# Redesigning a minibinder for an ACT domain-containing protein

The target is an ACT domain-containing protein from Actinomycetota.

Target sequence: MPVQQLTVFLENQTGRLAEVTRILKEADINLKGFSTTEARDYGILRLIVSNTETARMKLKEAGFTTHIADAICIKVEDKPGELYKILELLAGEKINIDYIYVIADTRLVLSVSDIEKTESILKKNGAALC

Starting binder sequence: LPGYTKEELLKILAERIESEYPGAKVKYKDEPGLEIVAYIPKGVSKREVFNRVIDFLVDNDLWKDTKAVRVRPKSELN

Backbone model:
């Protein structure tokens, strides 16, 4: 089942990450995981949070641009070869992965071109979906 | 905006920002990756203009192709 990812766009200024996390704290929203991408002159912060809609609303009230998209979440044991098995499977099925990042509790968030197809492949091959 | 090319969308963006913020000038180039610079007059919020540009890029599915969005003082335009 896909998870909701909240993307926040940040101008390249000191203190923006602290401001975002303060807003989440004040809204009692748990940050389950995140990823930042070093764009040359602006930031992209990807968040997995306990309440996506509340986080979106609070960040919008504070003047941030946000975007919500579905992503795939899988749980992978922290043992040699477990991630390789999944990535090799998806490569064999020609699934394009735009990006991947780790979040809490040995989970991975994957951005793929075809969520429904990718979930079907993962389920058929016994992958643990979050 | 359905039916518009990337170049047409960027022209629309520049026109909208320049209309909304009199005295502003938007420049862009699409080399490997799109780069956008907005030059703003004194008294115009950098954060507000940044968000206006980003809103447009998100609405038109251009943000993933965009490597830079800069907001600079108009004085830096030369």
């Amino acid at each position: 089942m896909p998870v909701q990812q909240l993307t926040v766009f940040l101008e390249n200024q000191t203190g923006r990450l602290a401001e975002v996390t303060r807003i989440l704290k004040e809204a009692d929203i748990n940050l389950k995981g995140f990823s930042t991408t070093e764009a040359r002159d602006y930031g992209i912060l990807r968040l997995i949070v306990s309440n996506t809609e509340t986080a979106r609303m609070k960040l919008k009230e504070a003047g941030f641009t946000t975007h919500i998209a579905d992503a795939i979440c899988i749980k992978v044991e922290d043992k040699p070869g477990e991630l390789y098995k999944i990535l090799e499977l998806l490569a064999g099925e020609k699934i394009n992965i735009d990006y991947i990042y780790v979040i809490a509790d040995t989970r991975l968030v994957l951005s793929v071109s075809d969520i429904e197809k990718t979930e079907s492949i993962l389920k058929k091959n016994g992958a643990a979906l979050c | 905006l359905p039916g518009y090319t990337k170049e047409e969308l960027l022209k629309i963006l520049a026109e909208r920002i320049e209309s909304e913020y009199p005295g502003a000038k938007v420049k862009y180039k699409d080399e490997p990756g799109l780069e956008i610079v907005a030059y703003i007059p004194k008294g115009v919020s950098k954060r507000e203009v940044f968000n206006r540009v980003i809103d447009f890029l998100v609405d038109n599915d251009l943000w993933k192709d965009t490597k830079a969005v800069r907001v600079r003082p108009k004085s830096e335009l030369n």

Every structure and every verdict on binding here comes from a computed prediction of the interface, not from a measurement.

1. The swap T66W replaces a threonine in a binder loop, whose backbone hydrogen bonds to the target's Y42. The variant is a poorer predicted binder, so the starting design remains the running best. The calculation cannot place it reliably on the target, which leaves no new contacts to inspect. One possibility is that tryptophan is too bulky for a loop lying this close to the target.

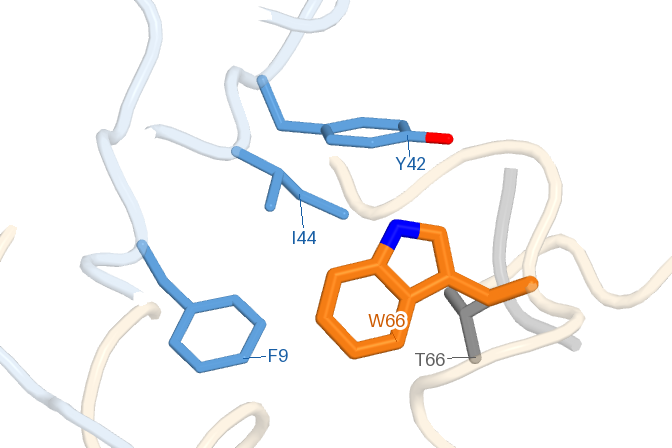
T66W near the target's F9, Y42 and I44, with the old side chain in gray, the new one in orange and target residues in blue. These views use one predicted model apiece and draw its polar contacts as dashes; the description keeps to bonds found in a majority of the models.

2. K67R changes the next residue in the loop, a lysine that only grazes the target's A39, R40, D41 and Y42. Predicted affinity is essentially unchanged, and the swap is not kept. The arginine forms a backbone-to-backbone hydrogen bond with the target's D41. Such a bond needs no particular side chain, and the positive charge is preserved, which may explain the lack of effect.

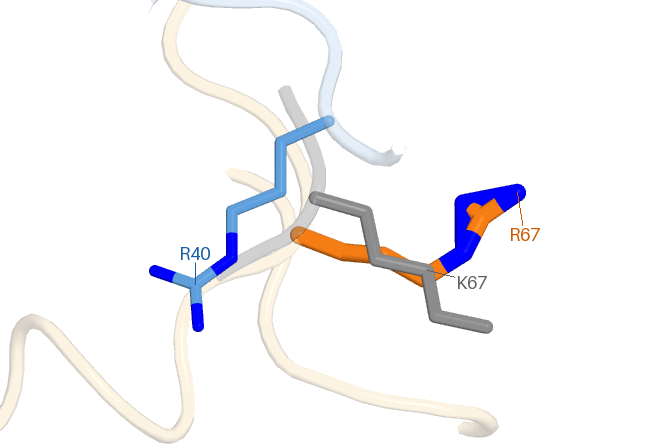
K67R beside the target's R40.

3. V58F puts an aromatic ring on the binder's second helix, where valine rests against the target's F9. The calculation disfavors it, and valine stays. No trustworthy bound structure emerges, so the cause is uncertain, but a space that suits a compact valine may have no room for phenylalanine.

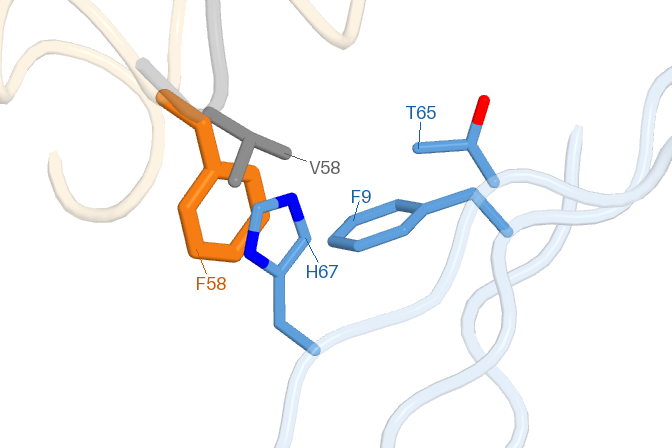
V58F with the target's F9, T65 and H67.

4. One turn back along that helix, I54M replaces an isoleucine that sits against the target's F9, Y42 and T65. The result is a large predicted gain, and this variant becomes the running best. Methionine touches the same residues, while the binder's N51 picks up contact with the target's F64 and hydrogen bonds with its T65. The flexible, unbranched chain probably fits the two aromatic rings better, letting the neighboring part of the helix settle onto the target.

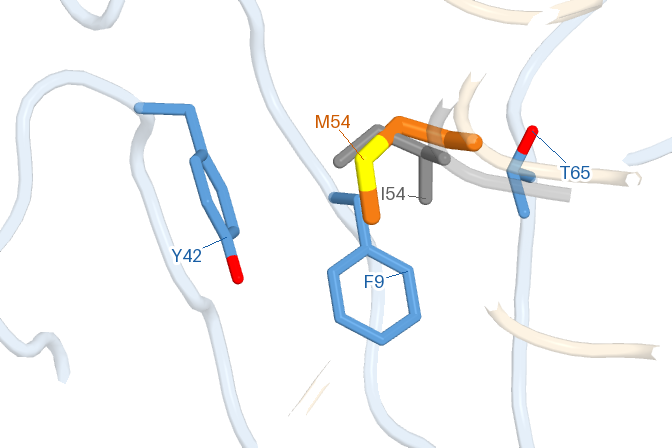
I54M among the target's F9, Y42 and T65.

5. R47F removes a charge from the same helix. The arginine touches the target's E11, R16 and F64, forms a salt bridge with E19 and hydrogen bonds to the backbone of A62. Predicted affinity rises, and R47F joins I54M in the running best. Phenylalanine gives up both polar links and lies against the target's E11, R16, G63 and F64. The arginine had held its positive charge close to that of R16, so relief from repulsion, together with the ring's packing, plausibly outweighs the lost bonds.

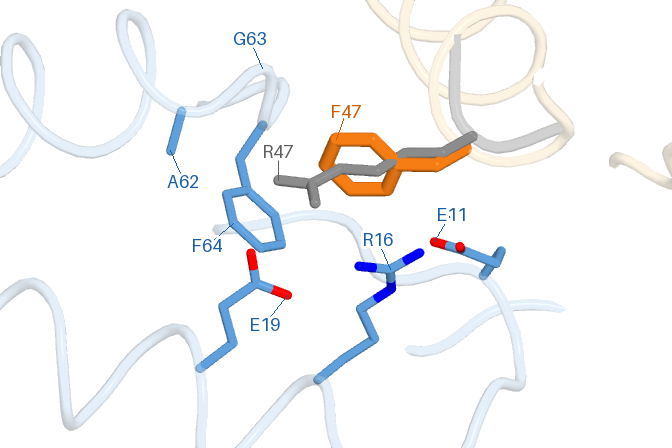
R47F with the target's E11, R16, E19, A62, G63 and F64.

6. A68L enlarges an alanine on the binder's third strand that touches the target's D41. The calculation has no real preference, so alanine is retained. Leucine meets the same aspartate and finds no other partner. A charged loop residue presumably offers little reward for extra hydrocarbon.

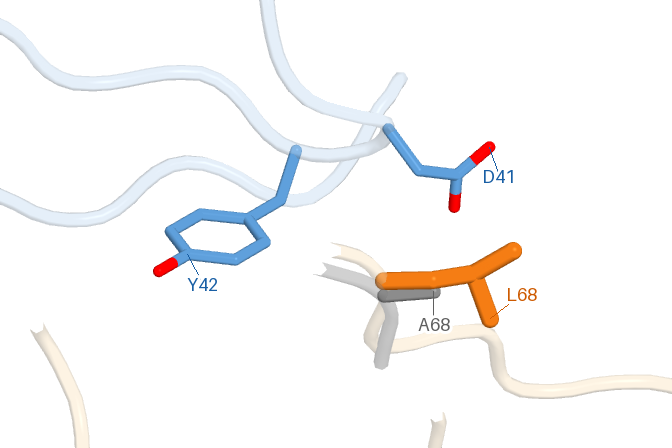
A68L next to the target's D41 and Y42.

7. F47R/M54A/T66D alters both helix and loop. In the running best, F47 lies against the target's E11, R16, G63 and F64, M54 meets its F9, Y42 and T65, and the backbone of the binder's T66 bonds to its R40 and Y42. Predicted affinity falls sharply, and the variant is dropped. It has no dependable docked arrangement. Restoring arginine and shortening methionine likely undo useful packing, though the damage cannot be divided among the three swaps.

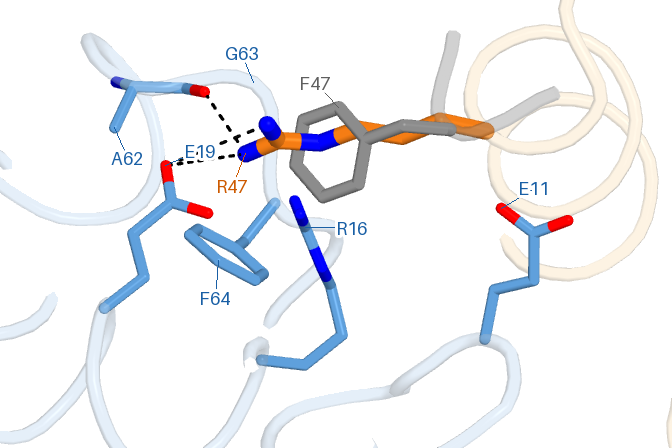
The F47R swap near the target's E11, R16, E19, A62, G63 and F64.

8. N51T replaces a helix asparagine that touches the target's G63 and F64 and forms hydrogen bonds with G63 and T65. This is a predicted loss, and asparagine stays. Threonine keeps the bond to the G63 backbone and the one from its own backbone to T65, but the side-chain bonds to T65 disappear. The binder's D55 and V58 also lose their packing against the target's T65 and H67, respectively. Asparagine's longer amide seems to help seat this whole stretch of helix.

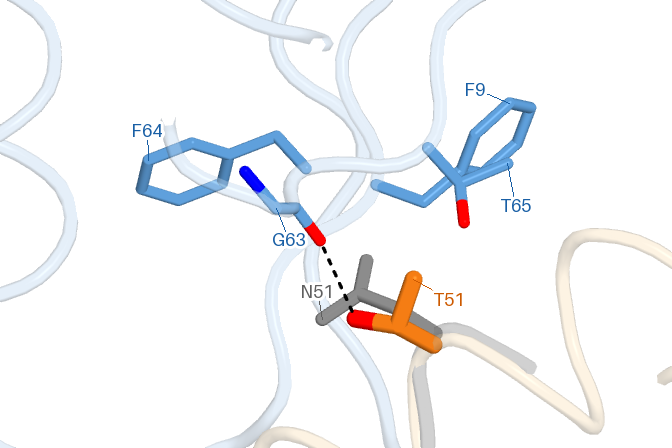
N51T with the target's F9, G63, F64 and T65.

9. F50M exchanges a ring for a flexible chain at a helix position that contacts the target's F9, L10, E11 and Y42. The variant is a far poorer predicted binder and is set aside. Methionine still reaches E11 and Y42 but loses F9 and L10. Being hydrophobic is apparently not enough here, and spanning the patch may take the broad, flat face of a ring.

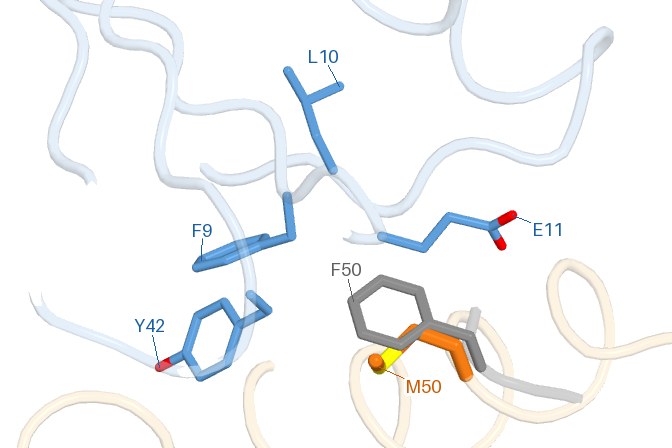
F50M against the target's F9, L10, E11 and Y42.

10. F47R/F50R/M54A changes three helix residues that together cover the target's F9 through E11, R16, Y42 and G63 through T65. The calculation strongly disfavors the combination, leaving the running best as it was. It yields no credible model of the complex. No swap can be blamed alone, but trading two rings for charges while trimming methionine probably strips out the nonpolar center of the interface.

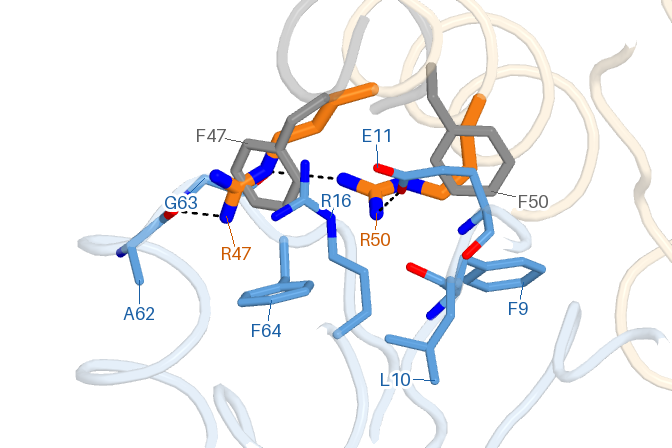
F50R and F47R with the target's F9, L10, E11, R16, A62, G63 and F64.

11. F50Q/N51P/V58I also works on the second helix. F50 covers the target's F9, L10, E11 and Y42, N51 bonds to its G63 and T65, and V58 now touches its F9, T65 and H67. A large predicted loss follows, and none of the swaps is kept. The binder's position is too uncertain for contacts to be read. Glutamine makes a nonpolar site polar, and proline both removes an amide side chain and tends to break helices, so several causes could be adding up.

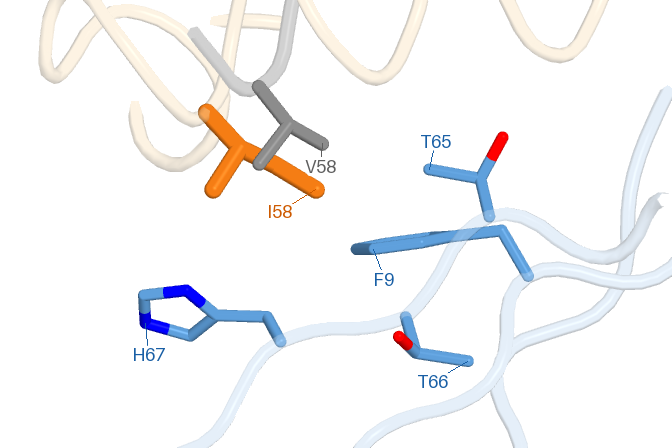
The V58I swap beside the target's F9, T65, T66 and H67.

12. F47Y adds a hydroxyl to the binder ring that lies against the target's E11, R16, G63 and F64. Predicted affinity falls, so phenylalanine holds its place. Tyrosine keeps E11 and R16 but no longer reaches G63 or F64. The hydroxyl gains no hydrogen bond with the target, and its bulk or its need for water may pull the ring away from that loop.

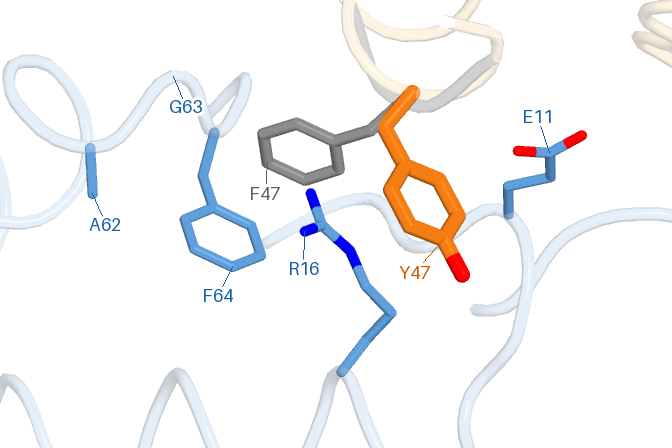
F47Y near the target's E11, R16, A62, G63 and F64.

13. V69M lengthens a residue on the binder's third strand that leans on the target's Y42. There is neither a predicted gain nor a loss to speak of, and the running best is unchanged. Methionine touches Y42 just as valine does, which suggests that a longer chain has nothing more to reach here.

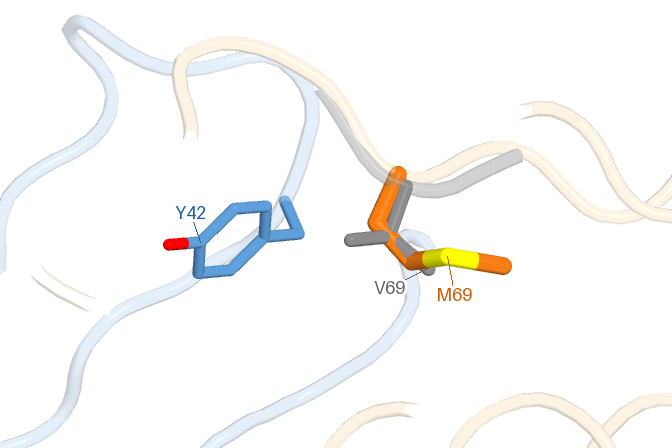
V69M beside the target's Y42.

14. K42E/K67E/V69N reverses two loop charges and makes a strand residue polar. The binder's K42 has no consistent contact with the target, K67 shares a backbone hydrogen bond with the target's D41, and V69 leans on the target's Y42. The calculation favors this variant, and all three swaps enter the running best. E42 remains without a regular partner, E67 keeps the backbone bond, and N69 only brushes D41 and Y42. These contacts do not explain the predicted gain. A more negative binder might suit the target's R40, but none of these swaps is tested alone.

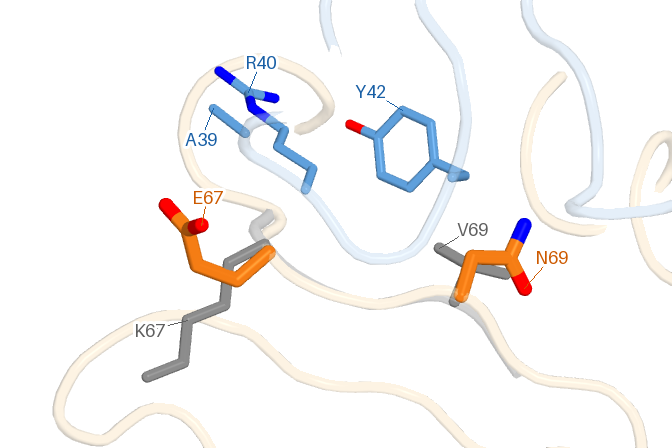
K67E and V69N with the target's A39, R40 and Y42.

15. M54Y places a ring where the binder's methionine nestles against the target's F9, Y42 and T65. Predicted affinity falls steeply, and methionine stays. Tyrosine keeps those neighbors and even hydrogen bonds to Y42, while the binder's E35 gains a salt bridge to the target's R40. However, the binder's W63 loses its backbone bond to Y42, and its A68 parts from the target's D41. The rigid ring may shift the binder out of its seat, at a cost the new polar bonds cannot repay.

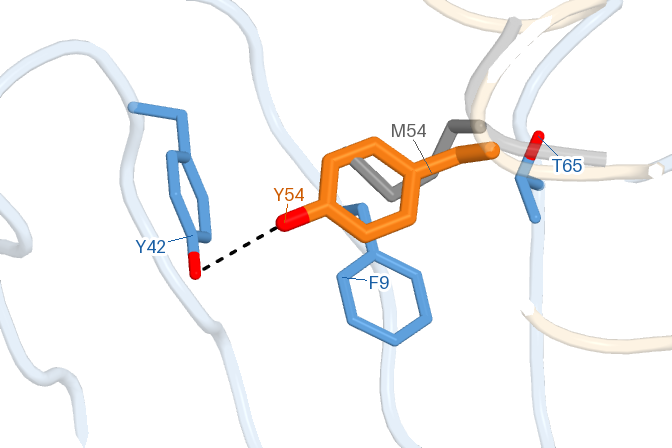
M54Y among the target's F9, Y42 and T65.

16. V58I, now on its own, adds one carbon to the valine that touches the target's F9, T65 and H67. It makes a poorer predicted binder and is not carried forward. Although larger, isoleucine retains only the contact with F9. Taken with V58F, this hints at a site with little spare room.

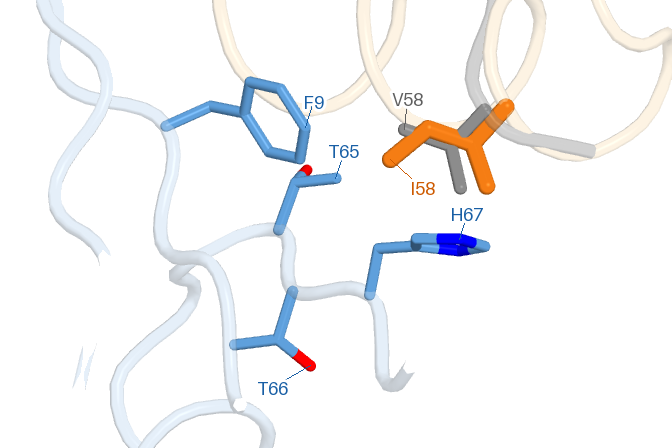
V58I with the target's F9, T65, T66 and H67.

17. K46E/D55P/V58T spreads three swaps along the second helix. K46 just skims the target's E11, D55 touches and hydrogen bonds to its T65, and V58 meets its F9, T65 and H67. The outcome is a predicted loss, and the running best stands. E46 has no lasting contact, P55 touches T65 without the bond, and T58 keeps only F9. The binder's W63 gains contact with the target's I44, but N51 loses the bond from its backbone to T65. Proline may distort the helix and threonine may be too polar, though their effects cannot be separated.

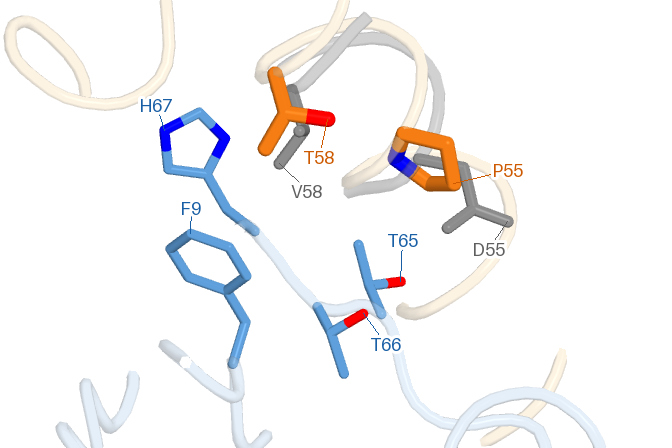
V58T and D55P near the target's F9, T65, T66 and H67.

18. F50M is applied to the running best that now carries K42E/K67E/V69N, where the ring still contacts the target's F9, L10, E11 and Y42. The swap is strongly disfavored by the calculation, and phenylalanine remains. Methionine again loses F9 and L10, and this time the binder's N51 also loses its bond to the backbone of the target's G63. A matching result in two backgrounds strengthens the inference that the ring's shape matters.

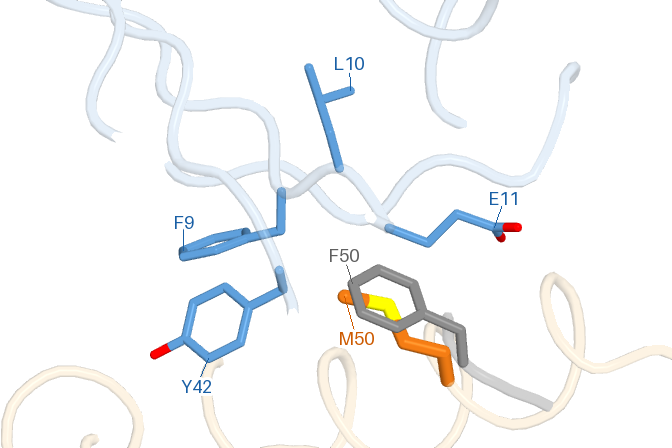
F50M with the target's F9, L10, E11 and Y42.

The best design overall carries K42E/R47F/I54M/K67E/V69N. It is a far better predicted binder than the start, and its interface is modelled with confidence.

Final binder sequence: LPGYTKEELLKILAERIESEYPGAKVKYKDEPGLEIVAYIPEGVSKFEVFNRVMDFLVDNDLWKDTEANRVRPKSELN

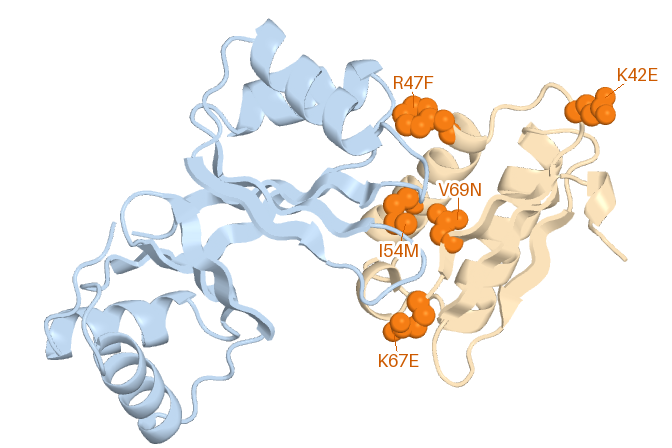
The final complex, with the target in pale blue, the binder in pale orange and the side chains that differ from the start as orange spheres.

For this target, the predictions favor a binder helix with a closely fitted, largely nonpolar face. Position 50 does best with phenylalanine, spanning the target's F9, L10, E11 and Y42. Position 54 prefers flexible methionine to isoleucine or tyrosine against the target's F9, Y42 and T65. Position 47 prefers a plain, uncharged ring beside the target's R16, G63 and F64, and position 58 a compact valine against its F9, T65 and H67.

Polar contacts frame that face in the favored model. The binder's N51 bonds to the target's G63 and T65, and its D55 also bonds to T65. The binder loop from W63 to E67 holds the target's R40, D41 and Y42 through backbone hydrogen bonds, while W63 rests on the target's F9 and H67 and the binder's R70 forms a salt bridge with D41. Glutamates at binder positions 42 and 67 and asparagine at 69 are supported only as a set.

The predictions argue against extra bulk at binder position 58, tryptophan at 66, tyrosine at 47 or 54, threonine at 51 and loss of the ring at 50. Prolines in the helix also look unwise, although they appear only alongside other swaps. Larger nonpolar side chains at 68 and 69 bring no predicted benefit. On the helix, a well-fitting shape seems to count for more than an extra salt bridge or hydrogen bond.